# Fitting a minibinder to an acidic surface of a HeH/LEM protein

A surface rich in glutamate poses an awkward chemical problem. Carboxylates are well solvated, so a binder that covers them must replace their water with polar partners while also reaching the nonpolar groups between them. Such is the site on this target, a HeH/LEM domain-containing protein from an unclassified Solibacillus.

Target sequence: MPKFKVTKPFMDVHSKEEYTENQEIEMSVERSIEAATNLAKFGGGFFVAVEDETPPKTPNDLTVAELKEELEKLNIDYPSDAKKAELLALFEGAGEQ

Starting minibinder, 89 residues: SLFRPMRLSDLVEIATMTIQGAKTMSEEEFIRKLRKEGYSKYSIRLMVRGYRKLRKDIENGKEPSARKLLEFLERNSPRFAKLRKKLNQ

The two are predicted to dock like this:
């Protein structure tokens, strides 16, 4: 269950539970988005996600699907049936810059 | 080159901004806001697709659904899918 740190007091409209500043709470991702959406009209900034530290990855650590997504972010075309090695080669060309 | 995994805060921000955009902005206003916020062309295309899905529901009198948007994002972005899988473990 994802964790969030409360930065301004608010009440969960479904459970009626009140949260105080610096409290750590658990909300599903879906519930957190619903809460953030509802609270935006009051200026937002009521909670922040508690993040895990995850090290950066190299292109070789990515799956084929992830490599395709990253190439699309760079606007680099690739064959739809490209194998991982072909996708990695496209990154080698991009990484020289 | 290094790739940073998507963070929970990124997922929540993207989804919240897309729902707010669908509720309060035209598509053109939403795109301008996303450009101003510095989103890549790829991210804007993905978010606009989500926006359009939510707009259709709103125009039919339905509440925009965070669950529906998250399912769309998960199906259409490997980074979202990977983060969602991690959060369910």

All structures and binding effects here are computed rather than measured. Each variant is made from, and compared with, the working design, meaning the best so far. Changes always refer to the binder.

## The first helix and the target's strands

If L8K is applied, predicted binding falls sharply. Binder L8, in the first helix, rests against target strand residues F4 and A49, and its backbone hydrogen-bonds to target E51. The lysine finds no lasting partner and the binder docks differently, probably because a charge is costly to bury on that nonpolar patch.

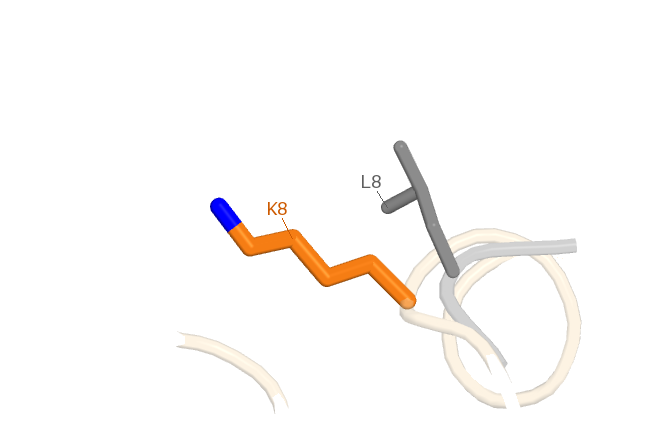
L8K, with the old binder laid onto the new pose: old side chains are gray, new ones orange and target residues blue, though none is near enough to draw here. In every panel, a dashed line is a polar contact in that particular model; the text counts only contacts that most of the models share.

The computed outcome of L11Q is a large loss of engagement. One turn along the helix, binder L11 meets target V29. With glutamine the complex has no reliable arrangement, which suggests that an amide substitutes poorly in this hydrocarbon contact.

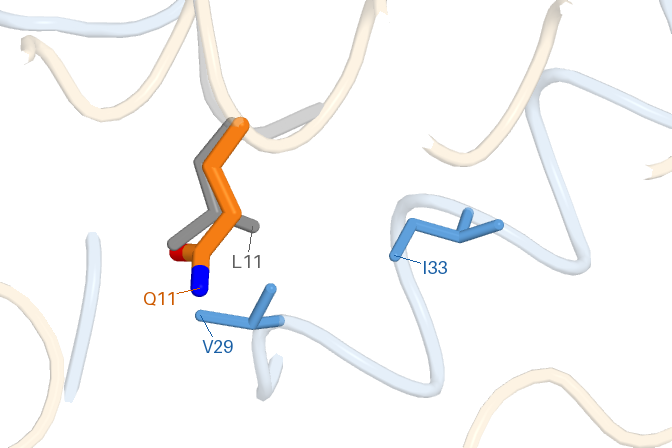
L11Q beside target V29 and I33.

## The target's helices and connecting loop

Calculations indicate that R7Q+Y42F strongly disfavors complex formation. Binder loop position 7 still touches target E51. In the binder's third helix, Y42 hydrogen-bonds to target E69 and lies along E69, E72 and K73, whereas phenylalanine keeps only E72. Binder P78 also loses target E66 and E69. The missing hydroxyl is a plausible cause, though it is not isolated.

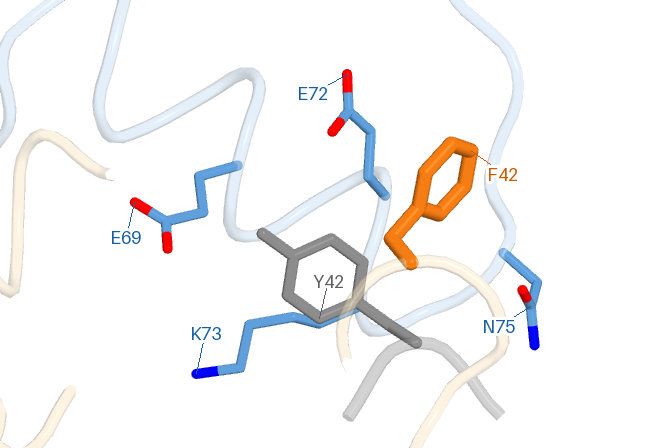
Y42F near target E69, E72, K73 and N75.

With A66V, the binder is predicted to hold the target about as tightly. Alanine in the binder's fourth helix touches target I33, and valine also reaches E30 and E34. The added contact brings no evident benefit, so alanine stays.

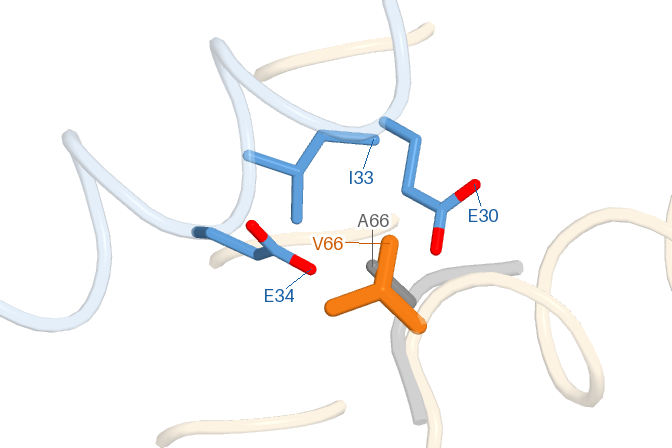
A66V facing target E30, I33 and E34.

Against the target, L2K+S77D is expected to make a much worse binder. Position 2, in the binder's N-terminal loop, stays against target P56. Binder loop residue S77 hydrogen-bonds to target E69, but aspartate merely grazes target A65. Binder Y42 also loses its E69 hydrogen bond and K73 contact, and binder P78 leaves target E66. Repulsion between carboxylates could explain this, although the lysine may contribute.

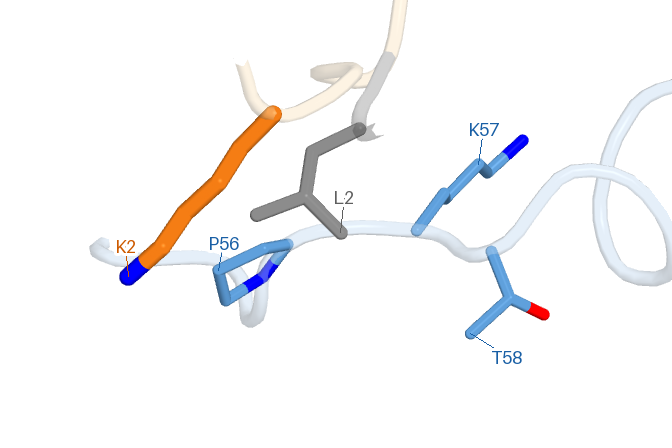
L2K beside target P56, K57 and T58.

If L11A+V12F is introduced, modelled binding drops steeply. In the binder's first helix, L11 contacts target V29, while V12 only brushes target F4, S32 and I33. The variant cannot be placed with confidence. Trimming the leucine may leave a cavity, the phenyl ring may crowd the interface, or both.

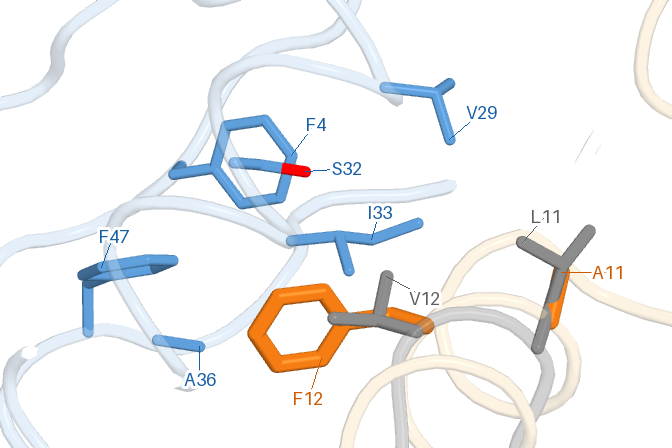
L11A+V12F among target F4, V29, S32, I33, A36 and F47.

The predicted result of P78Q+R84Y is much weaker engagement. Both positions lie in the binder's fifth helix, where P78 nestles against target A65, E66 and E69, and R84 scarcely reaches target V29. No dependable complex emerges. Losing the compact, rigid proline may matter, but its effect cannot be separated from the tyrosine's.

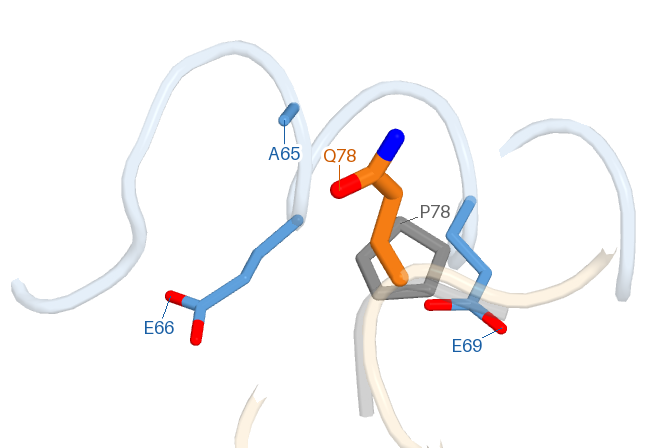
P78Q against target A65, E66 and E69.

Calculations suggest that Q20M is roughly neutral toward complex formation. Q20, in the binder's first helix, touches target T37 and A40 and hydrogen-bonds to the T37 backbone. Methionine keeps the contacts without the bond, which therefore seems dispensable. The change is not kept.

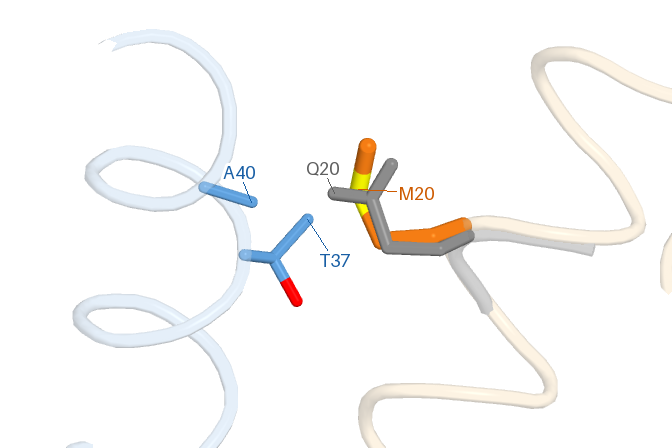
Q20M beside target T37 and A40.

With I19K, the modelled binder appears to bind more tightly. I19, also in the first helix, only skims target I33 and T37. Lysine lies against T37 and forms a salt bridge with target E34, although binder Q20 loses its hydrogen bond to T37. A long, positively charged side chain seems better suited to this acidic spot, and I19K enters the working design.

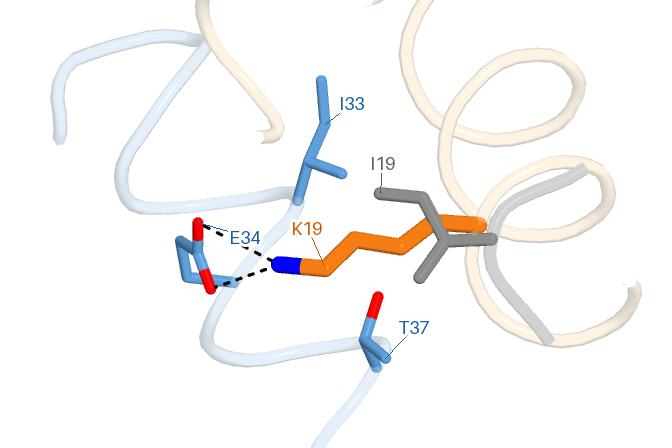
I19K near target I33, E34 and T37.

## The strand patch and the binder's N-terminal loop

L8M+S9N makes for a far worse binder in the predictions. Besides the fit of binder L8 against target F4 and A49, the backbones of binder L8 and S9 and the serine hydroxyl hydrogen-bond to target E51. Neither new residue keeps a stable contact, and the binder sits differently. Either change could upset this closely coupled arrangement.

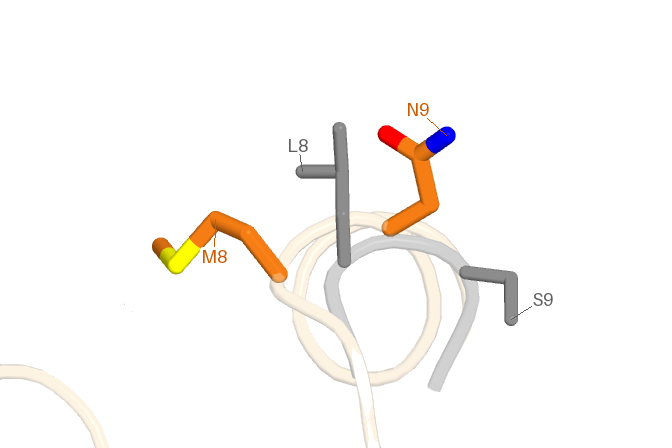
L8M+S9N, with the old binder laid onto the new pose and no target residue close enough to draw.

If F3Y is applied, binding is expected to stay about level. Binder loop residue F3 lies among target T58, P59, L62, E70 and F91, with a main-chain hydrogen bond to the backbone of target K57. Tyrosine preserves that bond and touches K57, L62 and E70. Either aromatic ring seems acceptable, and the working design keeps phenylalanine.

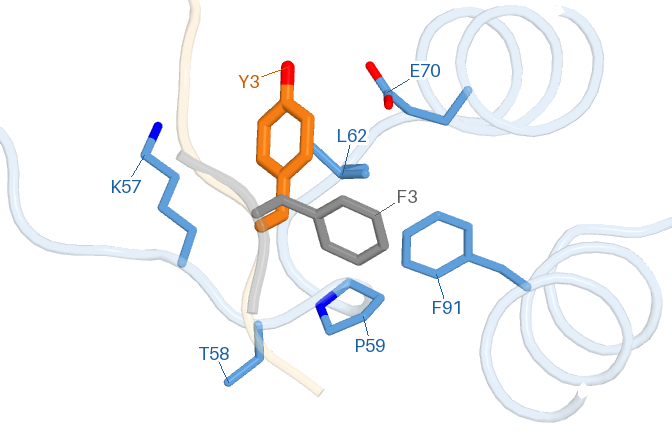
F3Y among target K57, T58, P59, L62, E70 and F91.

The computed outcome of L8F+R67K is a severe loss. Binder R67, in the fourth helix, makes only glancing contact with target E30 in the working design, while binder L8 occupies the strand patch. The variant has no trustworthy placement. An oversized ring at position 8 is my suspicion, but this pair cannot establish it.

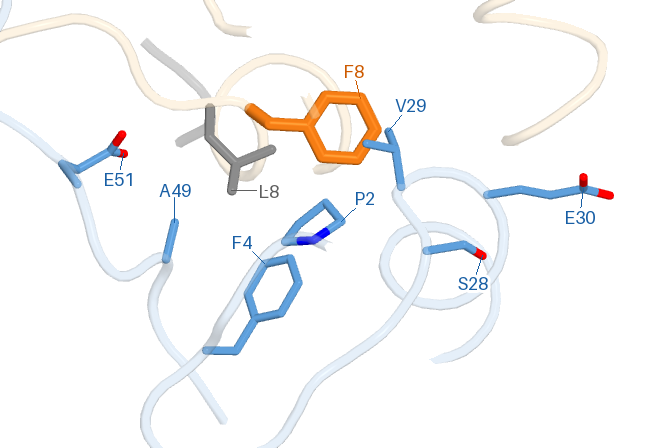
L8F laid onto the earlier design's pose, with target residues including F4, V29, A49 and E51.

Calculations indicate that L8H strongly disfavors the complex. Leucine's seat on target F4 and A49 gives way to an uncertain docking. Histidine is flat and polar, and presumably matches neither the shape nor the chemistry of the patch.

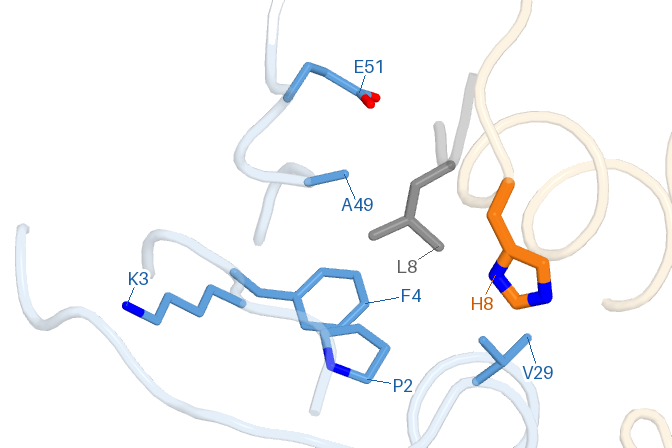
L8H laid onto the earlier design's pose, near target P2, K3, F4, V29, A49 and E51.

With L8I+R84Q, the binder is predicted to bind more tightly. Isoleucine retains leucine's contacts with target F4 and A49 and the backbone hydrogen bond to target E51. Glutamine gives up arginine's marginal contact with target V29. Nearby, binder L87 now meets target P2, and binder K86 loses its hydrogen bond to target T54. The gain could come from a subtly better fit at position 8 or a resettled fifth helix, and the contacts do not decide it. Both changes join I19K in the working design.

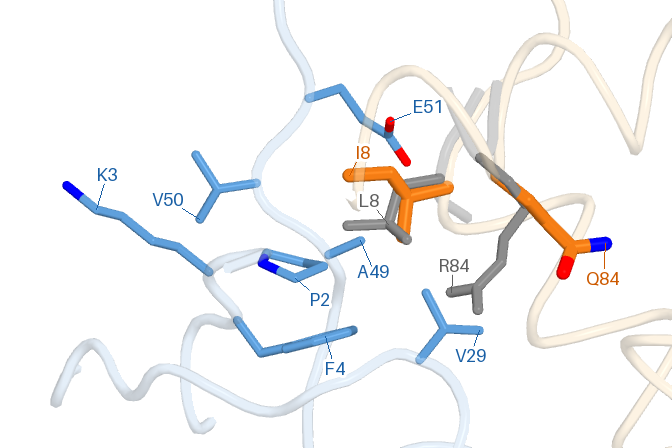
L8I+R84Q with target residues including P2, F4, V29, A49 and E51.

Against the target, F3K makes for a much poorer modelled binder. Lysine loses the ring's contacts and the backbone bond to target K57, and only brushes target K73. Binder L2 and P5 let go of target P56 and T54, and binder Y42 loses target K73, although binder Q20 gains target A40. The ring probably anchors the whole N-terminal loop.

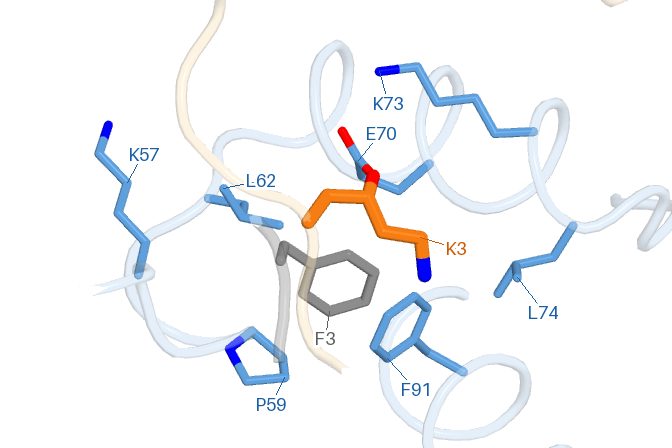
F3K with target residues including K57, L62, E70, K73 and F91.

## Around target E69 and the binder's N-terminal end

If E28K+S77M is applied, predicted binding goes far down. Binder E28, in the second helix, has no persistent target contact, while methionine at 77 lacks the hydroxyl that bonds to target E69. No convincing complex results. Both replacements of binder S77 accompany large losses, suggesting that serine matters, but neither is tested alone.

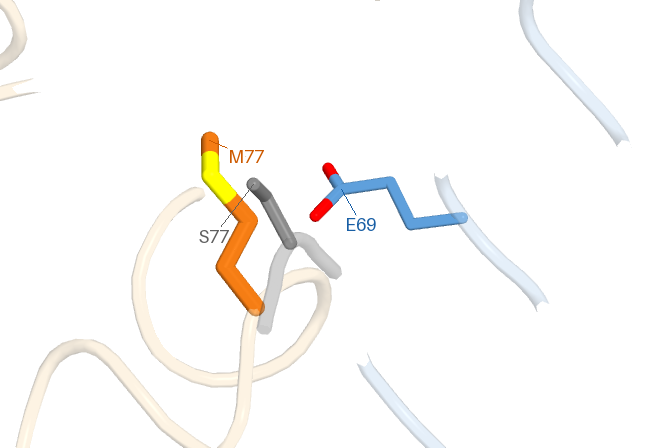
S77M laid onto the earlier design's pose, beside target E69.

The expected outcome of I8P is a large loss of engagement. The contacts with target F4, A49 and E51 disappear, and the binder adopts another orientation. Proline has no backbone NH to donate and a very different shape from isoleucine, so it probably spoils both hydrogen bonding and fit.

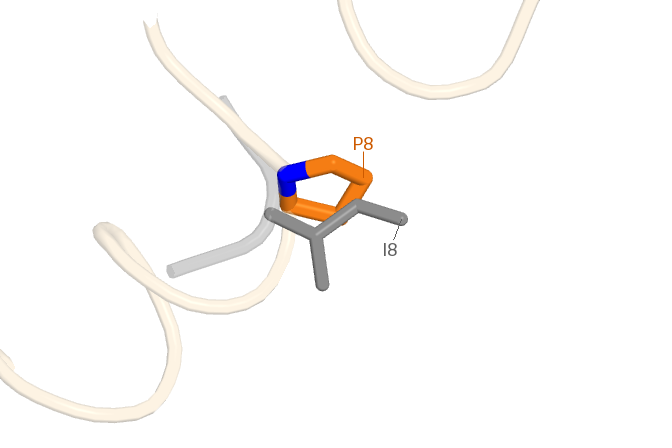
I8P, with the old binder laid onto the new pose and no target residue within drawing distance.

Calculations indicate that Y42L disfavors complex formation. Leucine still touches target E69 and K73 but loses the hydrogen bond to E69 and the contact with E72. Binder R45 gains a salt bridge to target E72, apparently without making up the difference. As with the variant containing Y42F, the loss is consistent with a useful role for the tyrosine hydroxyl.

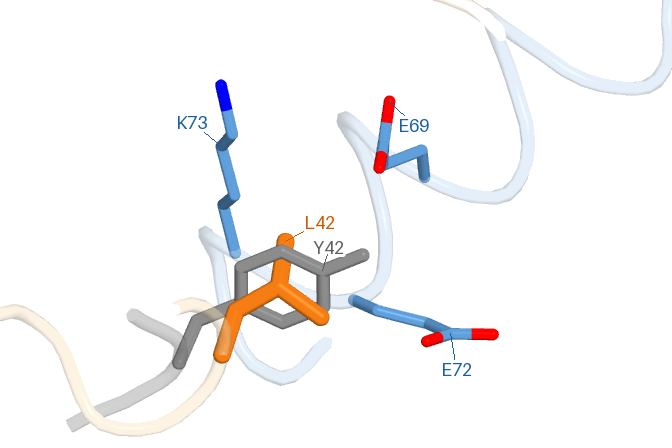
Y42L against target E69, E72 and K73.

With L2D, the binder is computed to bind far less tightly. Leucine leans on target P56, whereas aspartate, in a different docking, contacts target V13 and hydrogen-bonds to it backbone to backbone. Lost nonpolar contact and added negative charge near an acidic target may both contribute.

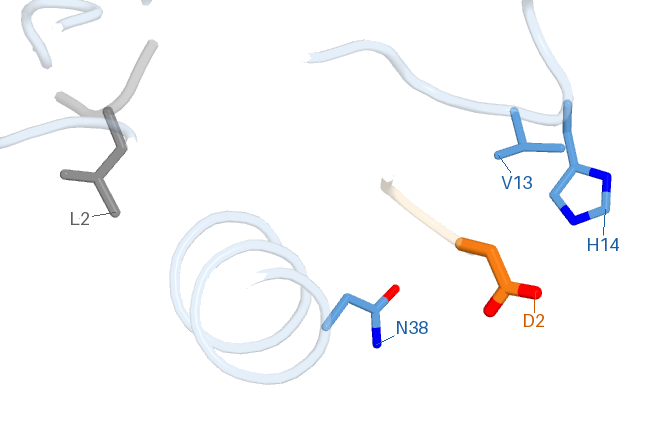
L2D, with the old binder laid onto the new pose, near target V13, H14 and N38.

## The interface as a whole

The best design carries L8I+I19K+R84Q. It is predicted to bind far better than the starting design, and its interface is modelled with confidence.

Final sequence: SLFRPMRISDLVEIATMTKQGAKTMSEEEFIRKLRKEGYSKYSIRLMVRGYRKLRKDIENGKEPSARKLLEFLERNSPRFAKLQKKLNQ

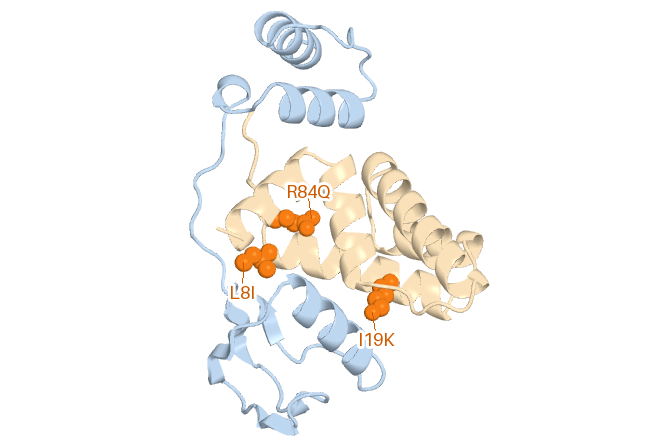
The final complex, with the target pale blue, the binder pale orange and the side chains changed by L8I+I19K+R84Q as orange spheres.

The predictions favor a branched aliphatic side chain at binder position 8, against target F4 and A49, with the backbone there and binder S9 hydrogen-bonding to target E51. Leucine serves, as does isoleucine alongside R84Q. Lysine, histidine and proline fare badly, as do methionine and phenylalanine in paired changes. The other nonpolar anchors appear to be an aromatic ring at binder position 3 and leucines at 2 and 11, and the calculations argue against charge at 2 or 3 and an amide at 11.

On the acidic helices, the predictions favor well-placed polar partners. Binder Y42 and S77 offer hydroxyls to target E69, with binder P78 beside them, though only position 42 is tested alone. Lysine is preferred to isoleucine at binder position 19, but its salt bridge to target E34 does not persist in the final model, where it touches target T37 and binder R67 pairs with target E30. Valine at binder position 66 and methionine at 20 bring no predicted gain. Overall, the favored binder keeps its nonpolar anchors and its hydrogen bonds to target E51 and E69, and places positive charge near the target's glutamates without displacing those anchors.